The target is a phosphotyrosine protein phosphatase I domain-containing protein from unclassified Deltaproteobacteria, possibly just one domain of it: MKKVIFLCLGNSCRSQMAEAFAKMYGKGIIEAYSAGARPAGYVHSHTVTVMNEVGVNLGGHTSKPIDRNFLEQMDWVVTMTRESRAVVSSLPSHIHCVHWDVDDPVFVFGKEERVLQAFRLTRDHIKKKVLALIEDIKQRD

The starting binder is a 115-residue nanobody: QVQLVESGGGLVQAGGSLRLSCAASGFTIRNAGMAWYRQAPGKEREWVAAIFEIYGIIKYADSVKGRFTISRDNAKNTVYLQMNSLKPEDTAVYYCYVQTPYGYWGQGTQVTVSA

Modelled complex:
């Protein structure tokens, strides 16, 4: 199995979604992890809500900091935040480093329905990215 | 238990100023997205300002930019809304809201701006 870590800013939304989808759809292919460049210390309640809407349980998921030594043990490092750029650029060259341009819905403000819709759009975008990553990993092996 | 308690509302003449406070308990405001909303009679509640300090985010609705300032005092676990150059259309009940990690509303504080 390939070790894949997903990095975002807070580890409260985007990387949690990616880890969960990778665990679900990448079973037997991917060993999935996540971390944050500036961890929030919790998984966002809207993250839990919108993932539950598609049958994905985030039980046991935590918001945690990037550990460089752990990062060096990965086969793939997927980042969604510029704040991790320095640590990612210093990784050994055999590690596949990928950047995903995915907006952080944590910073969308307004009515709850608008905010929840931003989380749903992010969820769906990340699902597509994860499914594509799984196929890329399978083709390389 | 999460609680949000607003204070500082009142009656003020147009062109005047007020400072609203939102005292938070049950969580640390530094790690949370905090916002002010307002609701005028017969209208939907509208967003006014937000602060998410851990990420350096401060945002304002267009109708209040340049007049209102959101800030915080982490030692008091309190968020503020400084409202300057007040207009009669700023008359509303102002609500404090924590957007992250919870969706909790304060009880609101009345702001009335007379012509």
């Amino acid at each position: 199995m390939k070790k894949v870590i997903f990095l975002c800013l807070g580890n409260s939304c985007r990387s949690q979604m990616a880890e969960a989808f990778a665990k679900m759809y990448g079973k037997g292919i991917i060993e999935a992890y996540s971390a944050g460049a500036r961890p929030a210390g919790y998984v966002h309640s809207h993250t839990v809500t919108v993932m539950n809407e598609v049958g994905v349980n985030l039980g046991g998921h935590t918001s945690k900091p990037i550990d460089r030594n752990f990062l060096e043990q990965m086969d793939w490092v997927v980042t969604m935040t510029r704040e991790s750029r320095a640590v990612v650029s210093s990784l050994p060259s055999h590690i596949h480093c990928v950047h995903w341009d995915v907006d952080d819905p944590v910073f969308v403000f307004g009515k709850e329905e608008r905010v929840l819709q931003a989380f749903r759009l992010t969820r769906d975008h990340i699902k597509k990215k994860v499914l594509a990553l799984i196929e890329d990993i399978k083709q390389r092996d | 238990q999460v609680q949000l308690v607003e204070s500082g509302g009142g009656l003020v003449q147009a062109g005047g100023s007020l400072r609203l406070s939102c005292a938070a308990s049950g969580f640390t405001i530094r790690n949370a997205g905090m916002a002010w909303y307002r609701q005028a009679p017969g209208k939907e509640r509208e967003w006014v300002a937000a602060i998410f300090e851990i990420y350096g985010i401060i945002k304002y609705a267009d109708s209040v930019k340049g007049r209102f300032t959101i800030s915080r005092d982490n030692a008091k676990n309190t968020v503020y809304l400084q409202m300057n150059s007040l207009k009669p259309e700023d008359t509303a009940v102002y609500y404090c809201y924590v957007q992250t990690p919870y969706g909790y509303w304060g009880q609101g504080t009345q702001v009335t701006v007379s012509a």

Both chains are numbered sequentially, without an antibody numbering scheme. All structures and binding outcomes here come from computation, and none has been measured.

The site is mostly loops. Target Val106, Phe107 and Phe109 form a hydrophobic patch, met by the binder's CDR2 loop and framework Trp47, with target Leu9 and Arg38 alongside. The target stretch from Tyr42 to His46 faces CDR3, and target Lys111 and Glu112 add charge. Each mutant is made from the incumbent, the best design so far, and compared with it.

## Tyr55Lys

Binder Tyr55, in CDR2, rests against target Leu9, Arg38 and Phe107. Against the target, Tyr55Lys makes for a worse predicted binder. No reliable pose emerges, but lysine plausibly gives up aromatic packing while bringing positive charge toward the arginine.

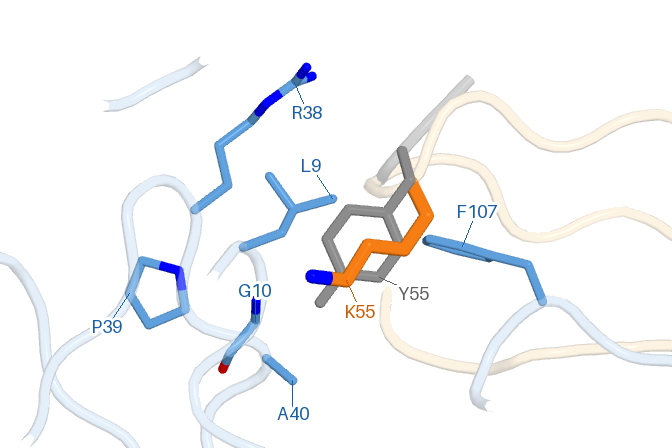
Tyr55Lys overlaid on the earlier pose, with the old side chain gray, the new one orange, and target residues including Leu9, Arg38 and Phe107 blue. Here and below, any dashes link polar atoms that lie close in one sampled model; the text counts only contacts that most of the models share.

## Ala50Asn/Lys59Leu/Pro101Glu

In CDR2, Ala50 touches target Phe109 and Lys59 hydrogen-bonds to the backbone of target Phe107. CDR3's Pro101 meets target Tyr42 and Ser45. Introduced together, these mutations are a predicted setback for binding. The pose is uncertain, and no single mutation can be blamed.

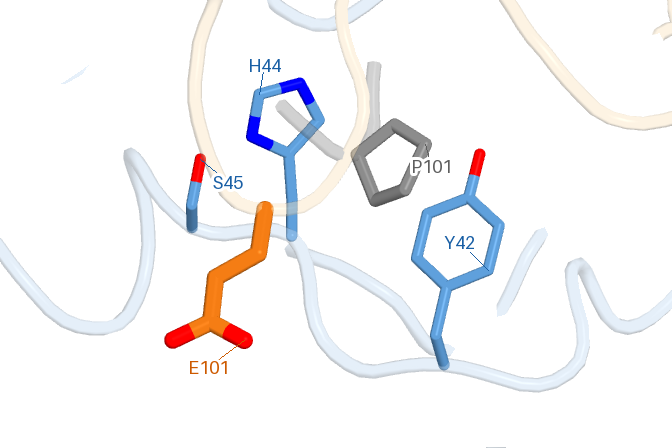
Pro101Glu overlaid on the earlier pose, near target Tyr42, His44 and Ser45.

## Tyr55His/Ile57Leu/Gln99Thr

Binder Tyr55 and Ile57 share target Phe107, while Gln99 in CDR3 lies against target Phe109. This mutant is expected to bind worse. It cannot be placed with confidence, so disturbed packing around the two phenylalanines is only a guess.

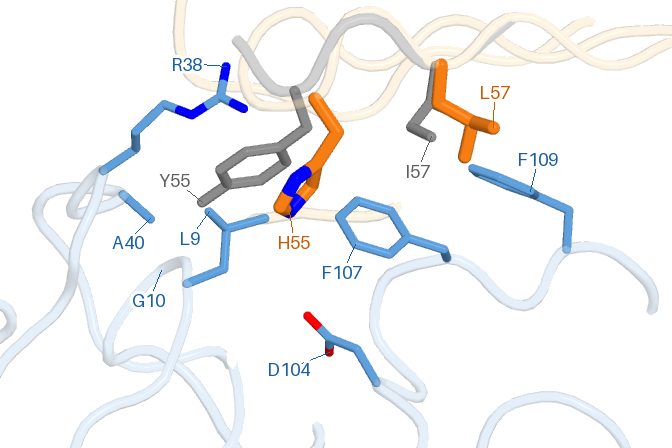
Tyr55His and Ile57Leu overlaid on the earlier pose, near target Arg38, Phe107 and Phe109.

## Gln99Ile

Here binder Gln99, the neighbor of target Phe109, changes alone. Gln99Ile makes for an essentially unchanged binder in the prediction, and the starting design stays. Isoleucine keeps that packing and adds a backbone hydrogen bond to target His44. Binder Phe52 and Thr100 also gain contacts, but binder Lys59 loses its hydrogen bond, so the changes may cancel.

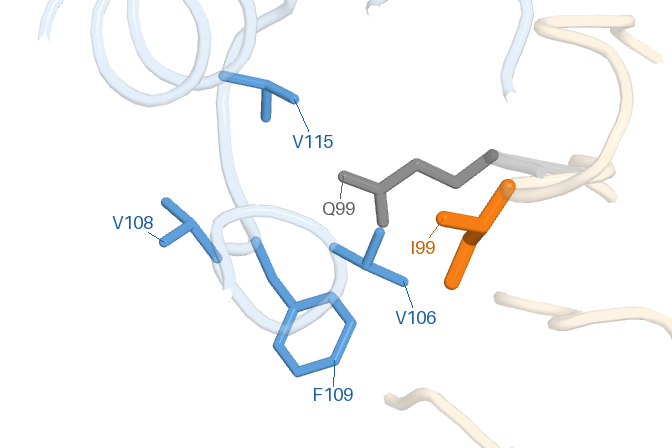
Gln99Ile beside target Val106, Val108, Phe109 and Val115.

## Gly103Lys

Gly103, in CDR3, has no lasting contact with the target. Introduced into this binder, Gly103Lys is a predicted improvement and becomes the incumbent. The lysine forms a salt bridge with target Glu112, which apparently outweighs losing the backbone hydrogen bond from binder Pro101 to target Ser45.

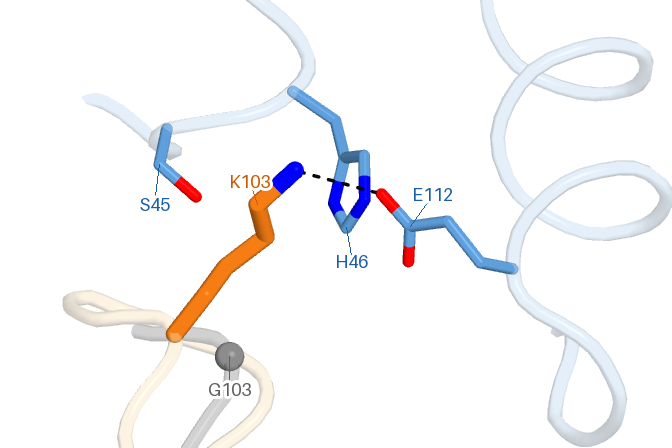
Gly103Lys beside target Ser45, His46 and Glu112.

## Tyr102His

The adjacent binder residue, Tyr102, makes no consistent target contact. The Tyr102His mutant is modelled to bind about the same and is not kept. Histidine does not engage the target either, which probably explains the indifference.

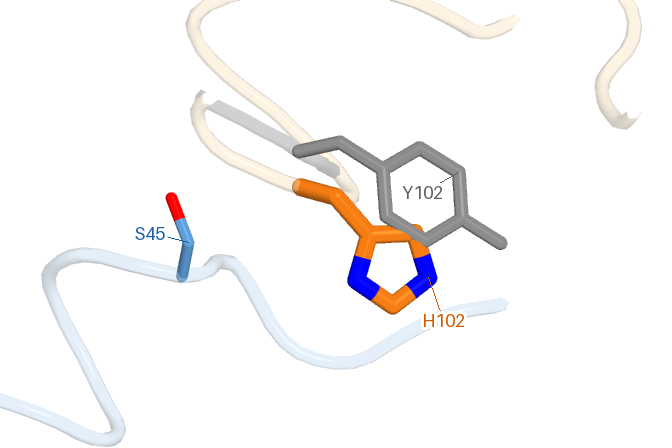
Tyr102His shown with target Ser45.

## Gly33Leu

Gly33, in CDR1, only grazes target Tyr42. Against the target, Gly33Leu makes for a far worse predicted binder, with no dependable pose. Glycine is small and flexible, and the surrounding residues in this incumbent may not accommodate a leucine.

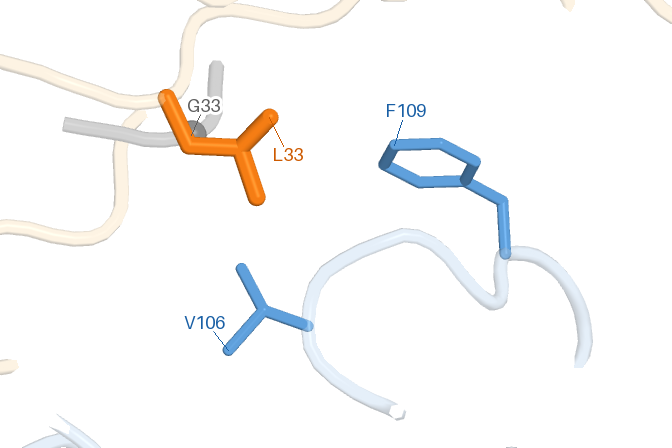
Gly33Leu shown with target Val106 and Phe109.

## Thr100Ser

Thr100, in CDR3, sits against target Tyr42 and His44. Thr100Ser is a neutral change for computed binding and is set aside. Serine keeps both contacts and hydrogen-bonds to the tyrosine, suggesting that threonine's methyl group is dispensable.

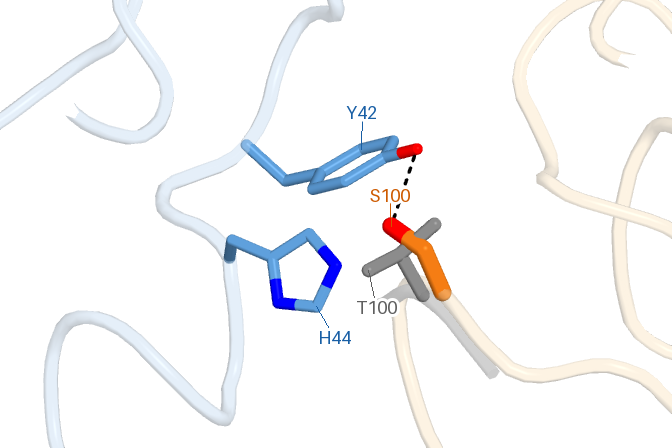
Thr100Ser beside target Tyr42 and His44.

## Phe52Leu/Gln99Ile/Tyr102His

CDR2's Phe52 covers target Val106 and Phe107, binder Gln99 touches target Phe109, and binder Tyr102 has no steady partner. This mutant is predicted to bind far worse, and its placement is unresolved. Losing the Phe52 ring is the leading suspect, since the other mutations were each neutral earlier, though they could behave differently in combination.

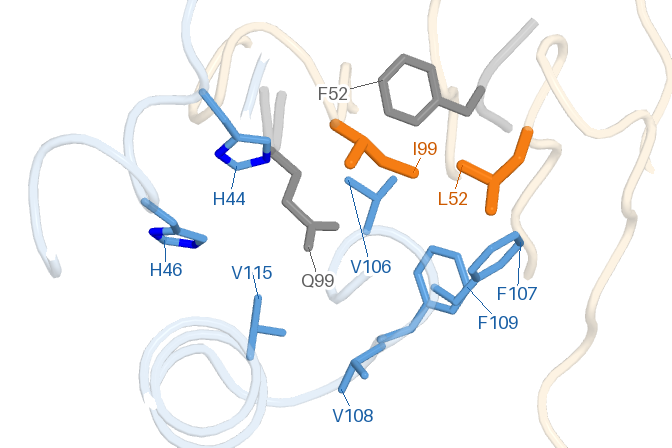
Gln99Ile and Phe52Leu with target His44, Val106, Phe107 and Phe109.

## Phe52Tyr

This mutation adds a hydroxyl to the binder ring lying on target Val106 and Phe107. Phe52Tyr makes for a worse binder in the model. Tyrosine hydrogen-bonds to target Tyr42 but leaves Phe107, and binder Tyr55 loses its hold on target Arg38. The new bond seems to come at the cost of CDR2's fit.

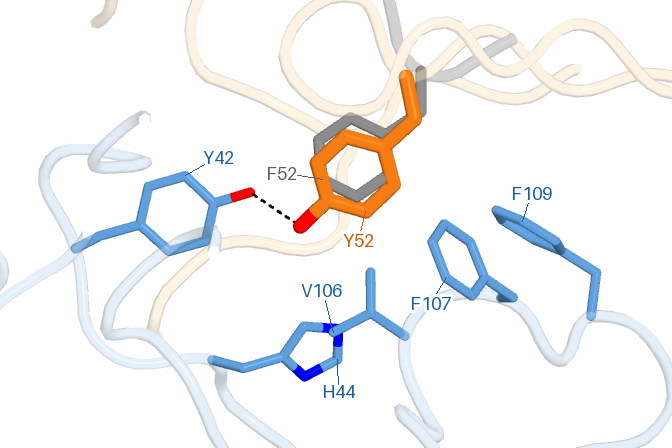
Phe52Tyr among target Tyr42, Val106 and Phe107.

## Asn31Gly/Gln99Glu/Pro101Lys

CDR1's Asn31 brushes target Ala40 and Tyr42, while binder Gln99 and Pro101 contact target Phe109 and Tyr42, respectively. Together, the mutations are neutral for predicted binding, and the incumbent stays. Glu99 hydrogen-bonds to target Ser45 and His46 but approaches the negative target Glu112. That repulsion, with little contact from binder Gly31 and Lys101, may offset the new bonds.

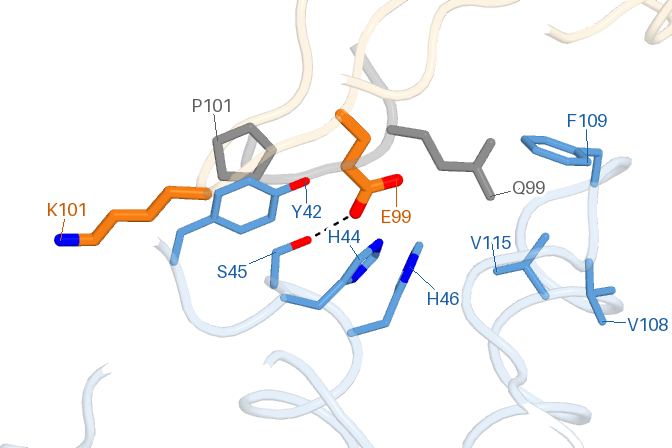
Gln99Glu and Pro101Lys near target Tyr42, His44, Ser45 and His46.

## Gln99Ile/Thr100Ser/Pro101Arg

These consecutive CDR3 residues touch target Phe109 (Gln99), Tyr42 and His44 (Thr100), and Tyr42 again (Pro101). The mutant is predicted to bind far better, and all three mutations carry forward.

Ile99 now lies against target His44, Ser45 and His46. Ser100 makes a backbone-to-backbone hydrogen bond with target Ser45, and both it and Arg101 contact target Tyr42. Gln99Ile and Thr100Ser were neutral separately, so the gain may come from arginine or from the three reseating the loop together.

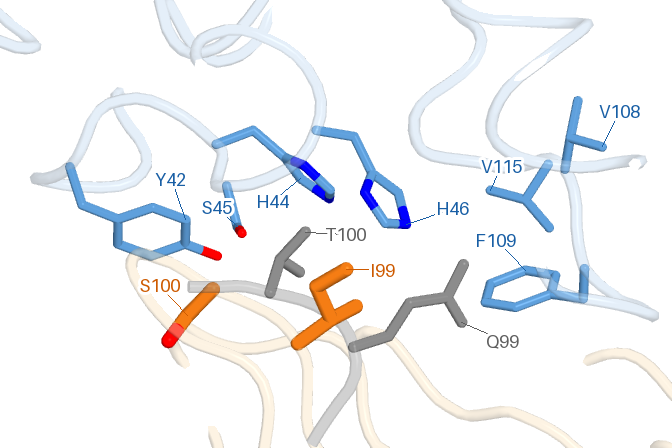
Gln99Ile and Thr100Ser with target Tyr42, His44, Ser45 and His46.

## Ile99Leu

Binder Ile99 nestles against target His44, Ser45 and His46. Its isomer leucine makes for a far worse predicted binder. Leu99 keeps both histidines and gains a backbone hydrogen bond to target Tyr42, but loses Ser45. With hydrophobicity so similar, shape is the likely cause: isoleucine branches at the beta carbon, leucine one carbon farther out.

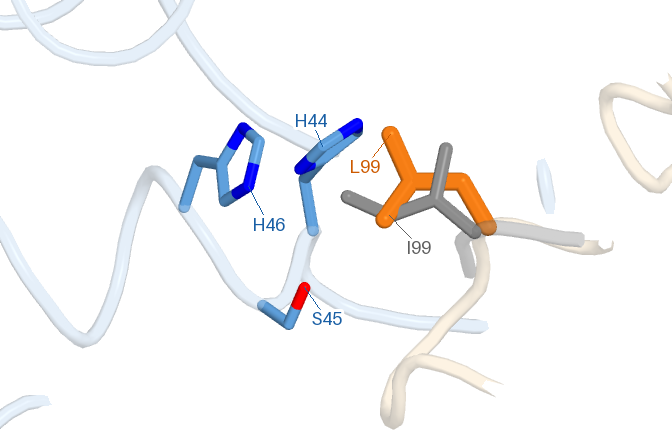
Ile99Leu beside target His44, Ser45 and His46.

## Gly33Leu in a different background

Binder Gly33 still makes only glancing contact with target Tyr42. Introduced into this incumbent, Gly33Leu is a predicted improvement and is kept. Leucine reaches target Phe109, although binder Lys59 loses its hydrogen bond to target Phe107.

The same mutation was strongly disfavored before CDR3 changed. Binder residue 99 has since left Phe109, plausibly freeing space for leucine. A mutation's effect can reverse when its neighbors change.

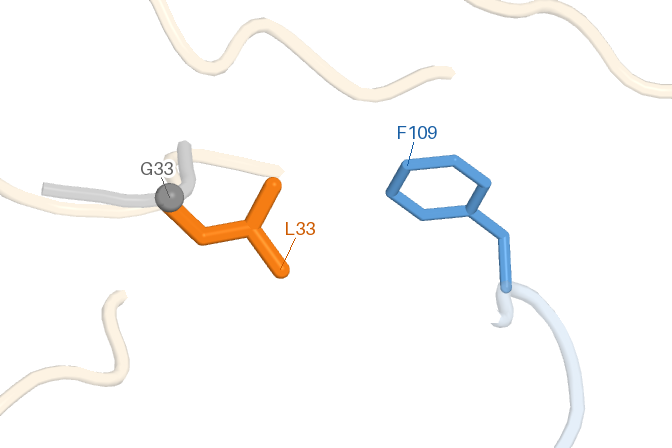
Gly33Leu beside target Phe109.

## Leu33Phe/Ile99Tyr/Arg101Ile

Binder Leu33 meets target Phe109, Ile99 spans target His44 to His46, and Arg101 leans on target Tyr42. This mutant is expected to bind far worse. Most contacts survive, but Tyr99 misses target Ser45 and binder Asn31 loses a hydrogen bond to target Ala40. The larger rings may crowd the interface, though the three effects cannot be separated.

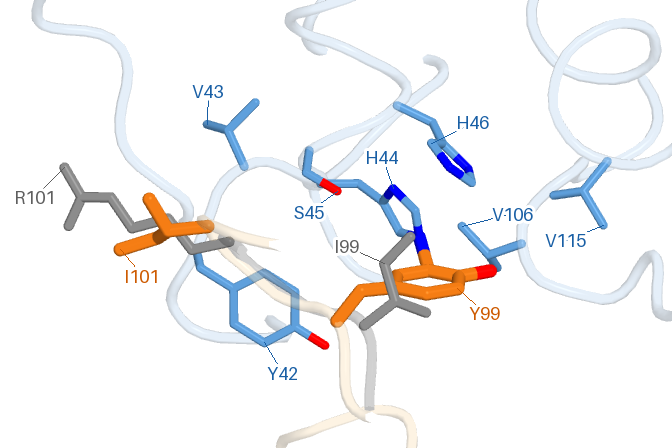
Ile99Tyr and Arg101Ile near target Tyr42, His44, Ser45 and His46.

## Ala50Met/Ile57Phe/Ile99Ser

Binder Ala50 touches target Phe109, Ile57 touches target Phe107 and Phe109, and Ile99 covers target His44 to His46. Replacing all three makes for a far worse modelled binder. Met50 keeps its contact, Phe57 retains only Phe107, and Ser99 trades its packing for a hydrogen bond to His44. That lost packing probably contributes, but the bulkier CDR2 could too.

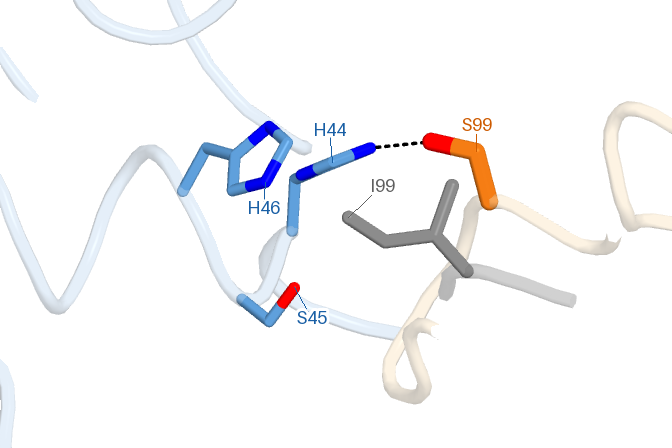
Ile99Ser beside target His44, Ser45 and His46.

## Ile99Asn

A polar residue of similar size replaces the binder isoleucine on target His44, Ser45 and His46. Ile99Asn is a large setback for predicted binding. Asparagine touches His44 and hydrogen-bonds to the other two. Polar groups must shed water to make such bonds, which may leave too little benefit to replace nonpolar packing.

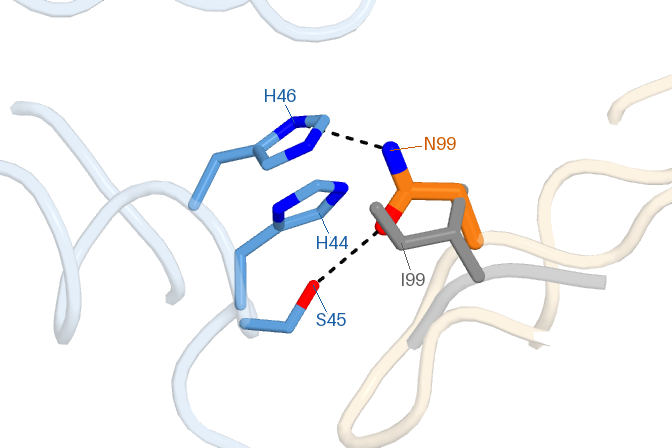
Ile99Asn beside target His44, Ser45 and His46.

## Ile99Thr

Binder Ile99, on the same three target residues, now becomes the smaller threonine. The mutant is predicted to bind worse, so isoleucine stays. Threonine contacts target His44 and hydrogen-bonds to target Ser45. The loss is milder than with leucine or asparagine, perhaps because threonine preserves the beta branch.

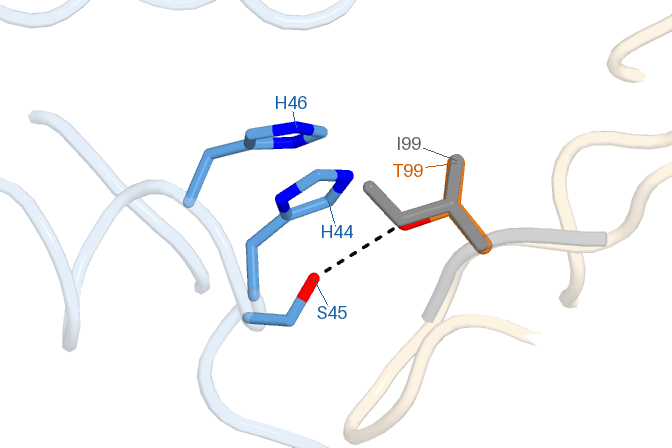
Ile99Thr beside target His44, Ser45 and His46.

## The resulting design

The best design carries Gly33Leu/Gln99Ile/Thr100Ser/Pro101Arg/Gly103Lys. It has a confidently modelled interface and is predicted to bind far better than the start.

Its sequence is: QVQLVESGGGLVQAGGSLRLSCAASGFTIRNALMAWYRQAPGKEREWVAAIFEIYGIIKYADSVKGRFTISRDNAKNTVYLQMNSLKPEDTAVYYCYVISRYKYWGQGTQVTVSA

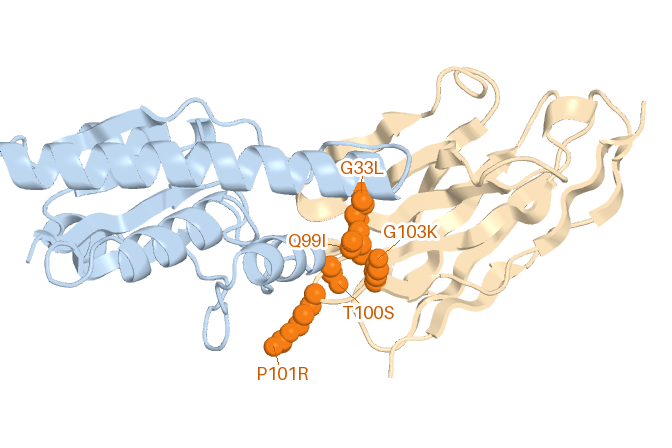
The whole final complex, with the target pale blue, the binder pale orange, and side chains that differ from the start as orange spheres.

## What this target wants

The predictions favor nonpolar cover over target Val106, Phe107 and Phe109, supplied by binder Trp47, Ala50, Phe52, Tyr55 and Ile57. Binder Leu33 adds to it, but was favored only after CDR3 residues 99 to 101 changed.

Along target Tyr42 to His46, they favor binder Ile99, Ser100 and Arg101 as a set, with a hydrophobic, beta-branched side chain at 99. They also favor a positive lysine at binder position 103, opposite target Glu112, while position 102 tolerates tyrosine or histidine.

The predictions argue against lysine at binder position 55, an added hydroxyl at 52, and leucine or small polar residues at 99 in the final loop. At this site, an extra hydrogen bond is generally a poor exchange for well-fitted packing.